# Nanobody mutations against a Clostridium DUF5085 family protein

Target sequence: MYTNPKDNLRFSNVVSKKVNFYYKNMEEEVNNFFKSITSKKLSAKGPFFYSINSLPMAEQVEGEFFMPIHEDLIFDLYDLDFHSYYSIENMVSTCIYEDIENNTELAYFNLITYINDNNLYQITPIFHIVSGDSSMRYVFVKIGVTERQKNRDAFK

Starting nanobody, numbered sequentially like the target: DVQLVESGGGLVQAGGSLRLSCAASGFTVSDGWMYWGRQAPGKGREWVSGIVGKKGDTAYASSVKGRFTISRDNAKNTLYLQMNNLKPEDTALYYCVKLIYSYDSSSGEYNNDAYWGQGTQVTVSS

Here is the predicted structure of the unmutated complex.
Amino acid sequence: MYTNPKDNLRFSNVVSKKVNFYYKNMEEEVNNFFKSITSKKLSAKGPFFYSINSLPMAEQVEGEFFMPIHEDLIFDLYDLDFHSYYSIENMVSTCIYEDIENNTELAYFNLITYINDNNLYQITPIFHIVSGDSSMRYVFVKIGVTERQKNRDAFK
Amino acid sequence: DVQLVESGGGLVQAGGSLRLSCAASGFTVSDGWMYWGRQAPGKGREWVSGIVGKKGDTAYASSVKGRFTISRDNAKNTLYLQMNNLKPEDTALYYCVKLIYSYDSSSGEYNNDAYWGQGTQVTVSS
């Protein structure tokens, strides 16, 4: 519904894992990601967030899972990547406050419409920051953007 | 090739109704991310109403909610805007839009383009 035209994403000490799965398996894939964090005795700080690097709403999901952790120097993670600082500036965002499964496509539509209507260009995947608790869950959806320059883009 | 052709505009008195049509070709409206926009003379473009994906969720600008209804007919591959209780401030060129979203994995680049209709004029007399 509401679009924040000037947002960002900033976290310290983030572990991540690139993923590719059938969309119905997402809960299992997220649980496996959490298990690999705890099996390495890492302390999840949160929030969990993830990116979709392929077409939104596709049945086969290509993306990345992220978890900020408390530990600040990690070696030998093997199946996880470590980012001392993970930052994206100049994002447009919206928030899904209820009925997340049914409102996700509408959130994407609202953001992509905003990007088109404001002559912007998407330069990052679609990020989802999963927030809230057992009483109320909500999701921030964020896309990194830049100004579109029409005359130079003609050669692309 | 994607084409969008609007029709159904005209002159109407305040309080009246019109139904706009957007005939689509080159894609299936039932799967598309589509919306109606409008532009009054000397003003910027205004988003009016959208219909989203296979599920067909709808959204409306606050200025038209309760008066306008977006719909589509998959058999005719056509998007509609039913406009009721029209006001002089609804006077504008109305156009339909098809959003394009694609990702090129080889280059890592996104495409957030759109196709636009030519528009149909709606004029509401006071």
């Amino acid at each position: 519904m509401y679009t924040n035209p000037k947002d960002n994403l900033r976290f310290s000490n983030v572990v991540s894992k690139k993923v590719n799965f059938y969309y119905k398996n997402m809960e299992e894939e997220v649980n496996n990601f959490f298990k690999s964090i705890t099996s390495k005795k890492l302390s999840a700080k949160g929030p969990f967030f993830y990116s979709i690097n392929s077409l939104p709403m596709a049945e086969q999901v290509e993306g990345e899972f992220f978890m900020p952790i408390h530990e600040d120097l990690i070696f030998d993670l093997y199946d996880l990547d470590f980012h001392s600082y993970y930052s994206i500036e100049n994002m447009v965002s919206t928030c899904i406050y209820e009925d997340i499964e049914n409102n996700t496509e509408l959130a994407y539509f609202n953001l992509i419409t905003y990007i088109n209507d404001n002559n912007l260009y998407q330069i990052t995947p679609i990020f989802h920051i999963v927030s809230g608790d057992s009483s109320m869950r909500y999701v921030f959806v964020k896309i990194g953007v830049t100004e579109r320059q029409k005359n130079r883009d003609a050669f692309k | 090739d994607v084409q969008l052709v609007e029709s159904g505009g005209g002159l109407v008195q305040a309080g009246g109704s019109l139904r706009l049509s957007c005939a689509a070709s080159g894609f299936t409206v039932s799967d598309g991310w589509m919306y109606w926009g409008r532009q009054a003379p000397g003003k910027g473009r205004e988003w009016v109403s959208g219909i989203v994906g296979k599920k067909g969720d709808t959204a409306y600008a606050s200025s038209v909610k309760g008066r306008f209804t977006i719909s589509r007919d998959n058999a005719k591959n056509t998007l509609y805007l039913q406009m009721n209780n029209l006001k002089p401030e609804d006077t504008a060129l109305y156009y339909c839009v098809k959003l394009i979203y694609s990702y090129d994995s080889s280059s890592g680049e996104y495409n957030n383009d759109a196709y636009w209709g030519q528009g149909t004029q709606v004029t509401v007399s006071s």

All structures and binding changes here are computed, with none measured in the lab.

## Candidate 1: p.Tyr101Phe + p.Ser102Asp

What happens when these two CDR3 neighbors change?

Prediction: The pair underperforms the parent, here the starting design, in silico. The parent's Tyr101 packs against target Leu55, Pro56 and Ile112 and hydrogen-bonds to Gln122, while its Ser102 grazes target Leu55. The candidate cannot be placed confidently, so the lost hydroxyl and added charge are only possible causes.

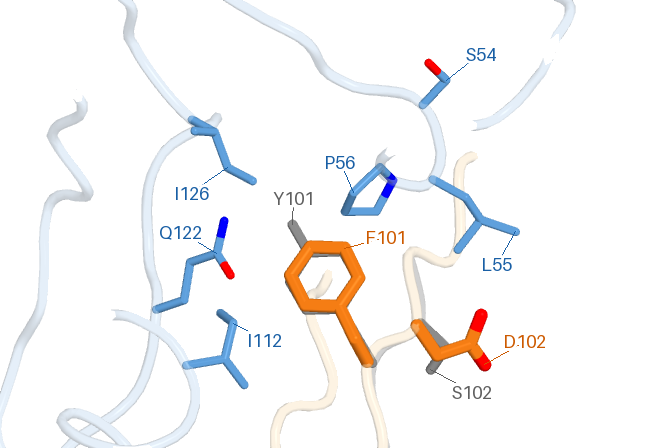
p.Tyr101Phe + p.Ser102Asp near target Leu55, Ile112 and Gln122, with old side chains gray, new ones orange and target residues blue. Dashes in these pictures mark polar contacts in a single prediction; the text goes by what most predictions agree on, which may be fewer bonds.

## Candidate 2: p.Trp33Arg

How does arginine compare with tryptophan in CDR1?

Prediction: It is predicted to bind more tightly and becomes the parent. Trp33 lay against target Pro56, Tyr108, Phe109 and Ile112 and hydrogen-bonded to Glu105. Arg33 forms a salt bridge with that glutamate and a hydrogen bond to the target's Pro56 backbone. The binder also shifts, pairing its framework Arg45 with target Asp117, so charge complementarity may help at both places.

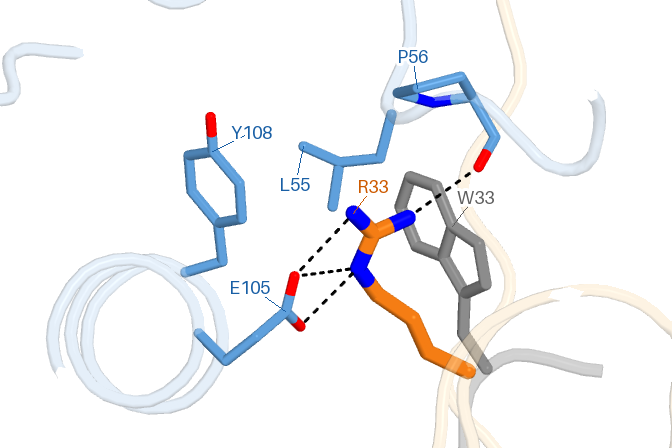
p.Trp33Arg near target Pro56 and Glu105, with the old binder superimposed on the new pose.

## Candidate 3: p.Asn112Glu

What does an acid do at this CDR3 position?

Prediction: The mutation is computed to be unfavorable. Binder Asn112 packs against target Ile112 and hydrogen-bonds to Gln122, whereas Glu112 only brushes target Tyr121. The short, neutral amide probably fits better than a longer, charged side chain.

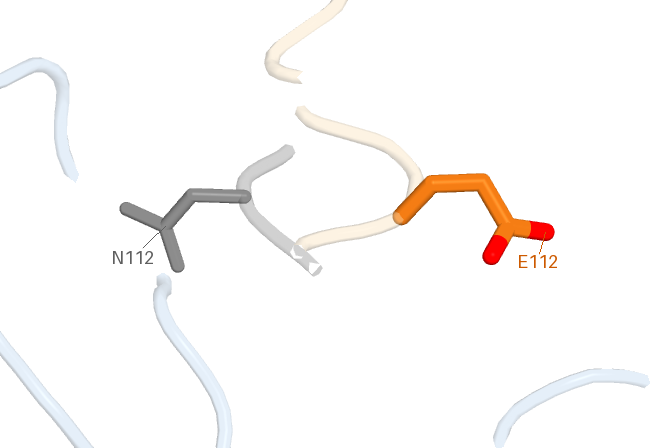
p.Asn112Glu, with the old binder superimposed on the new pose.

## Candidate 4: p.Tyr101Leu + p.Asp113Tyr

How does CDR3 respond to moving a tyrosine?

Prediction: The pair gives a predicted gain and is carried forward. Leu101 keeps nonpolar contact with target Leu55 and Ile112 but gives up Tyr101's hydrogen bonds to Asn53 and Gln122. Binder position 113 stays peripheral: aspartate skims target Asn116, and tyrosine skims Asn116 and Ile112. These contacts neither explain the gain nor identify the mutation responsible.

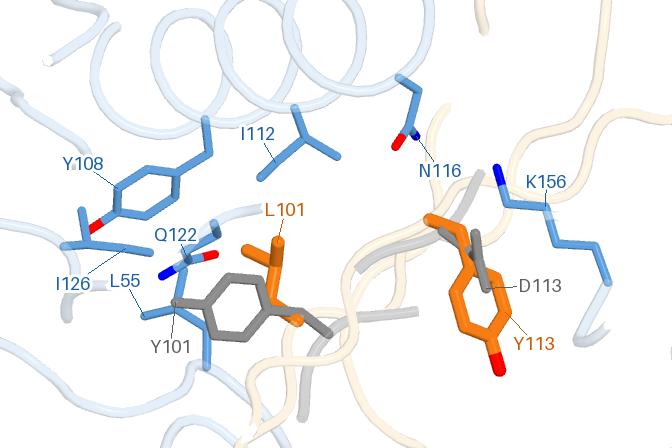
p.Tyr101Leu + p.Asp113Tyr near target Leu55, Ile112 and Asn116.

## Candidate 5: p.Gly32Val + p.Ala114Tyr

What follows from enlarging small residues in CDR1 and CDR3?

Prediction: The candidate is predicted to bind more weakly. Val32, like the glycine, hardly reaches target Met57. Tyr114 packs against target Phe109 and Ile112, where alanine only skirted Asn116. Added packing does not account for a loss; either larger side chain might strain its loop.

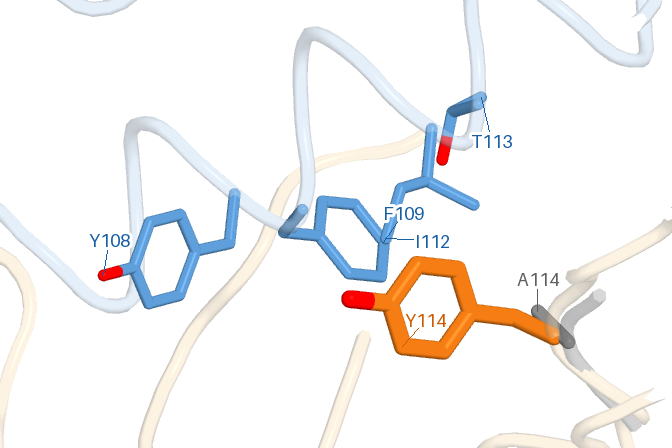
p.Ala114Tyr near target Phe109 and Ile112.

## Candidate 6: p.Lys55Tyr + p.Leu99Tyr

What is the effect of new tyrosines in CDR2 and CDR3?

Prediction: Together they are predicted to be neutral. Tyr55 retains the lysine's contact with target Tyr23 and adds Glu59. Tyr99 extends the leucine's packing from target Ile112 to Leu55 and Ile126, and hydrogen-bonds to Gln122. Losses elsewhere, including the salt bridge from binder Lys65 to target Asp99, may offset this.

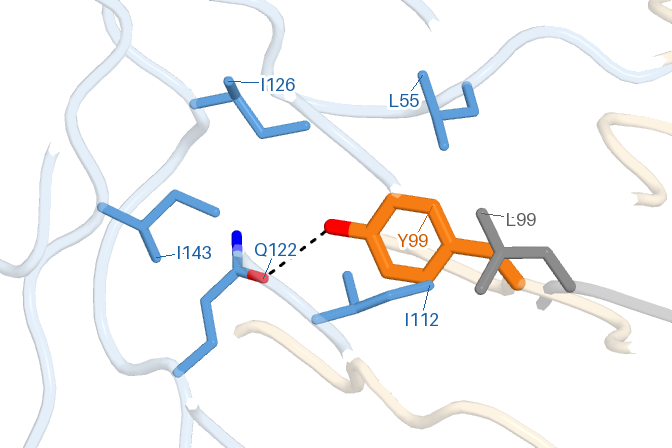
p.Leu99Tyr near target Leu55, Ile112 and Gln122.

## Candidate 7: p.Leu101His

How does a polar ring fare here in CDR3?

Prediction: It matches the parent in silico. His101 preserves the leucine's packing against target Leu55 and Ile112 and adds hydrogen bonds to Gln122 and the Leu55 backbone. Those bonds may only repay the cost of taking a polar group out of water.

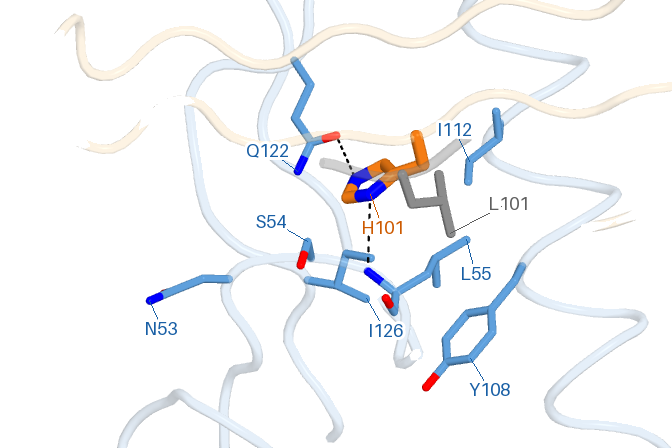
p.Leu101His near target Leu55, Ile112 and Gln122.

## Candidate 8: p.Ala59Ile

What does a branched side chain do in CDR2?

Prediction: It brings a predicted loss. Ile59 touches target Asn102 and Glu105, just as alanine does. However, binder Tyr60 loses its backbone hydrogen bond to target Asn102, and binder Lys65 its salt bridge to target Asp99. The extra bulk plausibly pushes this edge of the interface apart.

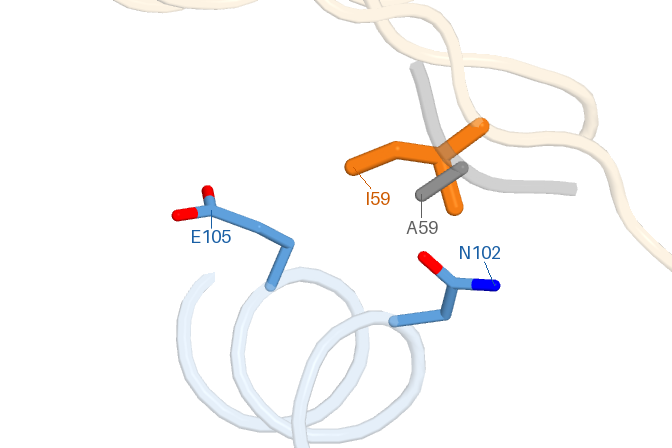
p.Ala59Ile near target Asn102 and Glu105.

## Candidate 9: p.Leu101Ile + p.Asn111Trp

How do these two hydrophobic mutations affect CDR3?

Prediction: Computed binding is essentially unchanged. Ile101 adds target Ile126 to the leucine's partners, Leu55 and Ile112. Trp111 rests against target Arg152, where asparagine had no lasting contact. The wider footprint offers no evident advantage.

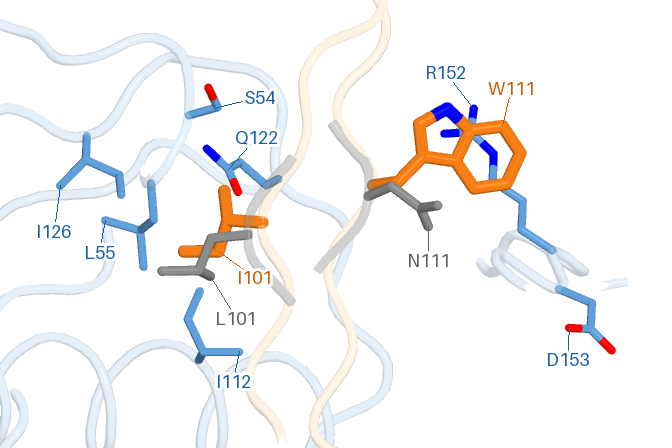
p.Leu101Ile + p.Asn111Trp near target Leu55, Ile126 and Arg152.

## Candidate 10: p.Tyr113Phe

What happens without this CDR3 hydroxyl?

Prediction: Its removal is predicted to be neutral. Tyr113 lightly touches target Ile112 and Asn116, and Phe113 only Asn116, so the hydroxyl apparently contributes little.

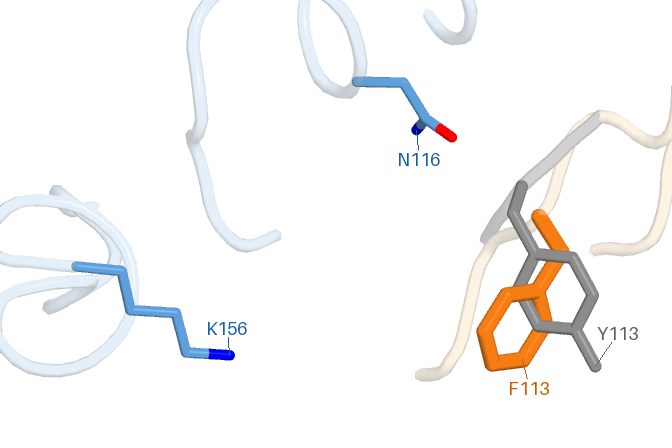
p.Tyr113Phe near target Asn116 and Lys156.

## Candidate 11: p.Tyr113Arg

What does a positive charge do at the same position?

Prediction: The candidate performs on par with the parent in silico. Arg113 makes the same glancing contacts as tyrosine with target Ile112 and Asn116. Such different side chains are probably tolerated because they sit at the rim.

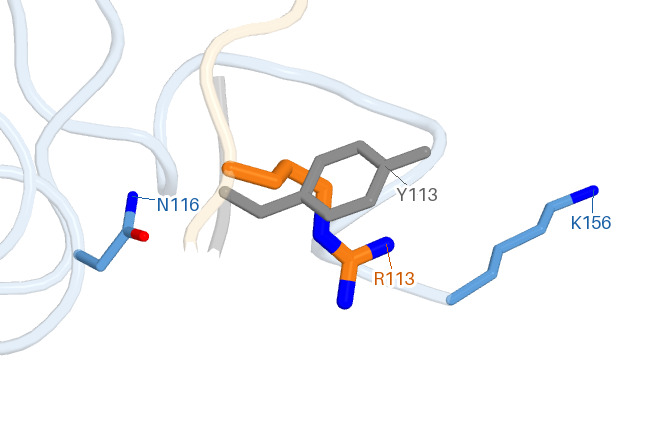
p.Tyr113Arg near target Asn116 and Lys156.

## Candidate 12: p.Tyr35Asn + p.Tyr103Asn

How do amides compare with rings in CDR1 and CDR3?

Prediction: The pair is computed to make little difference. Asn35 keeps the tyrosine's hydrogen bond to target Glu105 but loses its packing against Phe109, which binder Leu99 now contacts, perhaps compensating. Asn103 stays against target Asn53 and adds a hydrogen bond to the Ile52 backbone.

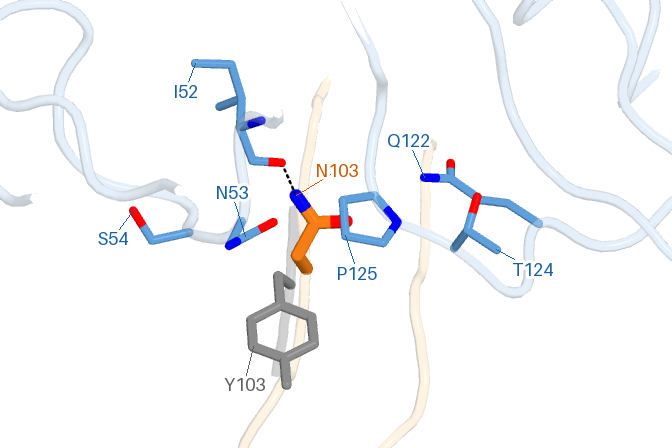
p.Tyr103Asn near target Ile52 and Asn53.

## Candidate 13: p.Tyr35Asn + p.Lys55Leu

What happens when that CDR1 mutation accompanies a CDR2 leucine?

Prediction: This combination is also predicted to be neutral. Asn35 here retains both of the tyrosine's target partners, Glu105 and Phe109. Leu55 of the binder packs against target Tyr23 as lysine does, and its backbone hydrogen-bonds to target Glu59. The lysine's charge seems dispensable.

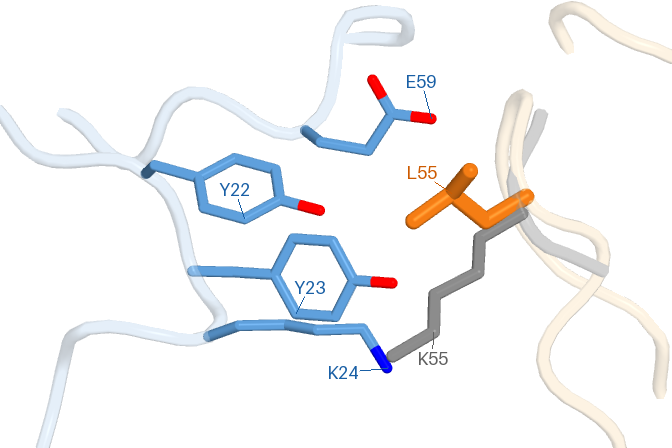
p.Lys55Leu near target Tyr23 and Glu59.

## Candidate 14: p.Tyr103Phe + p.Tyr110Phe

What comes of removing two CDR3 hydroxyls?

Prediction: Neither gain nor loss is predicted. Phe103 has only faint contact with target Asn53, against which tyrosine packs. Phe110 loses target Asn53 but still covers Gln122 through Pro125 and adds a backbone hydrogen bond to Tyr121. At binder position 110, the ring likely matters more than the hydroxyl.

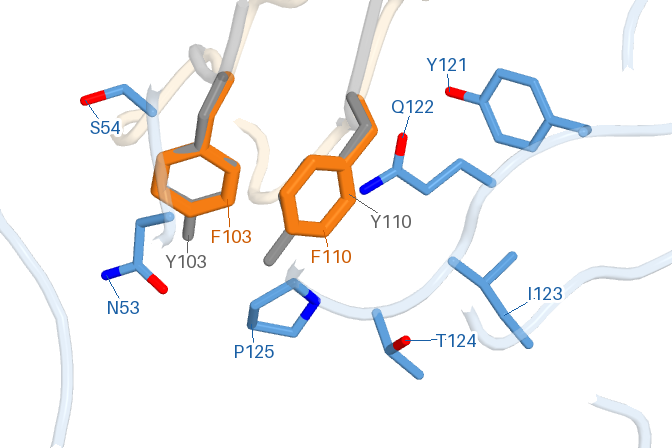
p.Tyr103Phe + p.Tyr110Phe near target Asn53, Ile123 and Pro125.

## Candidate 15: p.Tyr35Trp + p.Leu99His

How do a larger CDR1 ring and a CDR3 histidine work together?

Prediction: They outperform the parent in silico and are kept. Trp35 retains the hydrogen bond to target Glu105 and widens the tyrosine's packing from Phe109 to include Tyr108 and Ile112. His99 only grazes those last two residues, whereas leucine packed against Ile112. An indole can both donate a hydrogen bond and cover a nonpolar helix face, a plausible explanation, although neither mutation is tested alone.

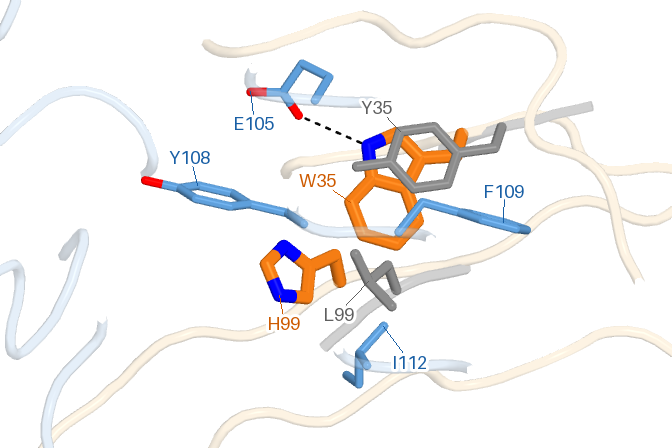
p.Tyr35Trp + p.Leu99His near target Glu105, Tyr108, Phe109 and Ile112.

## Candidate 16: p.Tyr110Arg

How does arginine compare with this CDR3 tyrosine?

Prediction: It is predicted to be deleterious. Tyr110 lies across target Asn53 and Gln122 through Pro125, but Arg110 packs only against Tyr121, and the binder shifts. Since phenylalanine is tolerated in candidate 14, losing the aromatic ring is a likely cause.

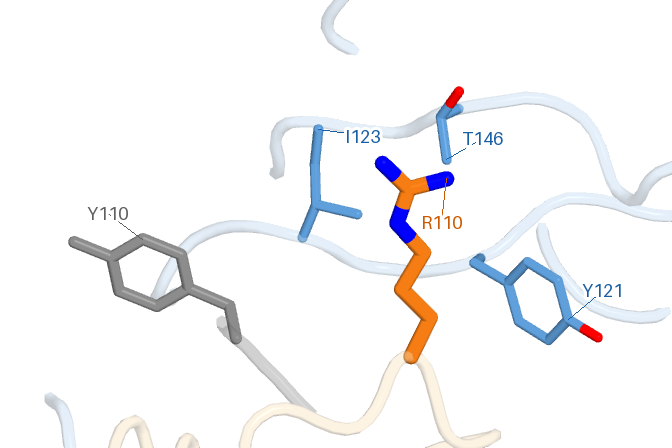
p.Tyr110Arg near target Tyr121 and Ile123, with the old binder superimposed on the new pose.

## The final design

Candidate 15 is the best overall, carrying p.Trp33Arg + p.Tyr35Trp + p.Leu99His + p.Tyr101Leu + p.Asp113Tyr. Its predicted gain over the start is large, and its modelled interface is moderately confident.

Final sequence: DVQLVESGGGLVQAGGSLRLSCAASGFTVSDGRMWWGRQAPGKGREWVSGIVGKKGDTAYASSVKGRFTISRDNAKNTLYLQMNNLKPEDTALYYCVKHILSYDSSSGEYNNYAYWGQGTQVTVSS

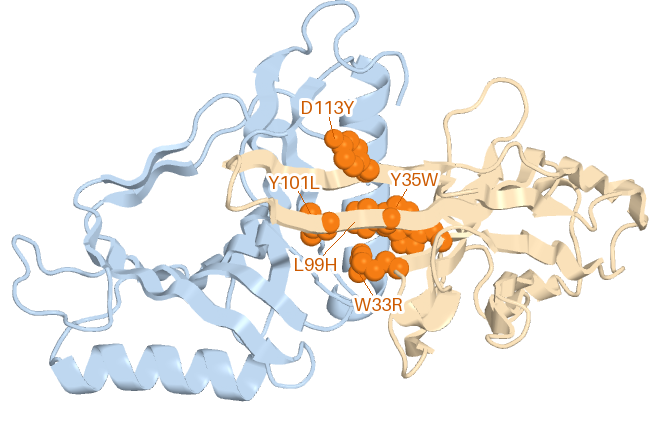
The final complex, with the target pale blue, the binder pale orange and side chains that differ from the start as orange spheres.

## What the predictions favor

Along the target's helix, the predictions favor a positive side chain at binder position 33 and a hydrogen-bond donor at 35, both facing target Glu105. The best design uses Trp35, which also covers target Tyr108, Phe109 and Ile112. Binder framework residues Arg45, Trp47 and Trp116 surround target Phe109, though none is varied.

In CDR3, the predictions favor an aromatic ring at 110 over target Gln122 through Pro125, and asparagine at 112 to hydrogen-bond with target Gln122. Leucine, isoleucine and histidine all appear to suit binder position 101, beside target Leu55. Binder positions 55, 103 and 113 accept varied side chains.

The mutations to avoid, by these predictions, are added bulk at binder position 59, glutamate at 112 and arginine at 110, along with the pairs p.Tyr101Phe + p.Ser102Asp and p.Gly32Val + p.Ala114Tyr.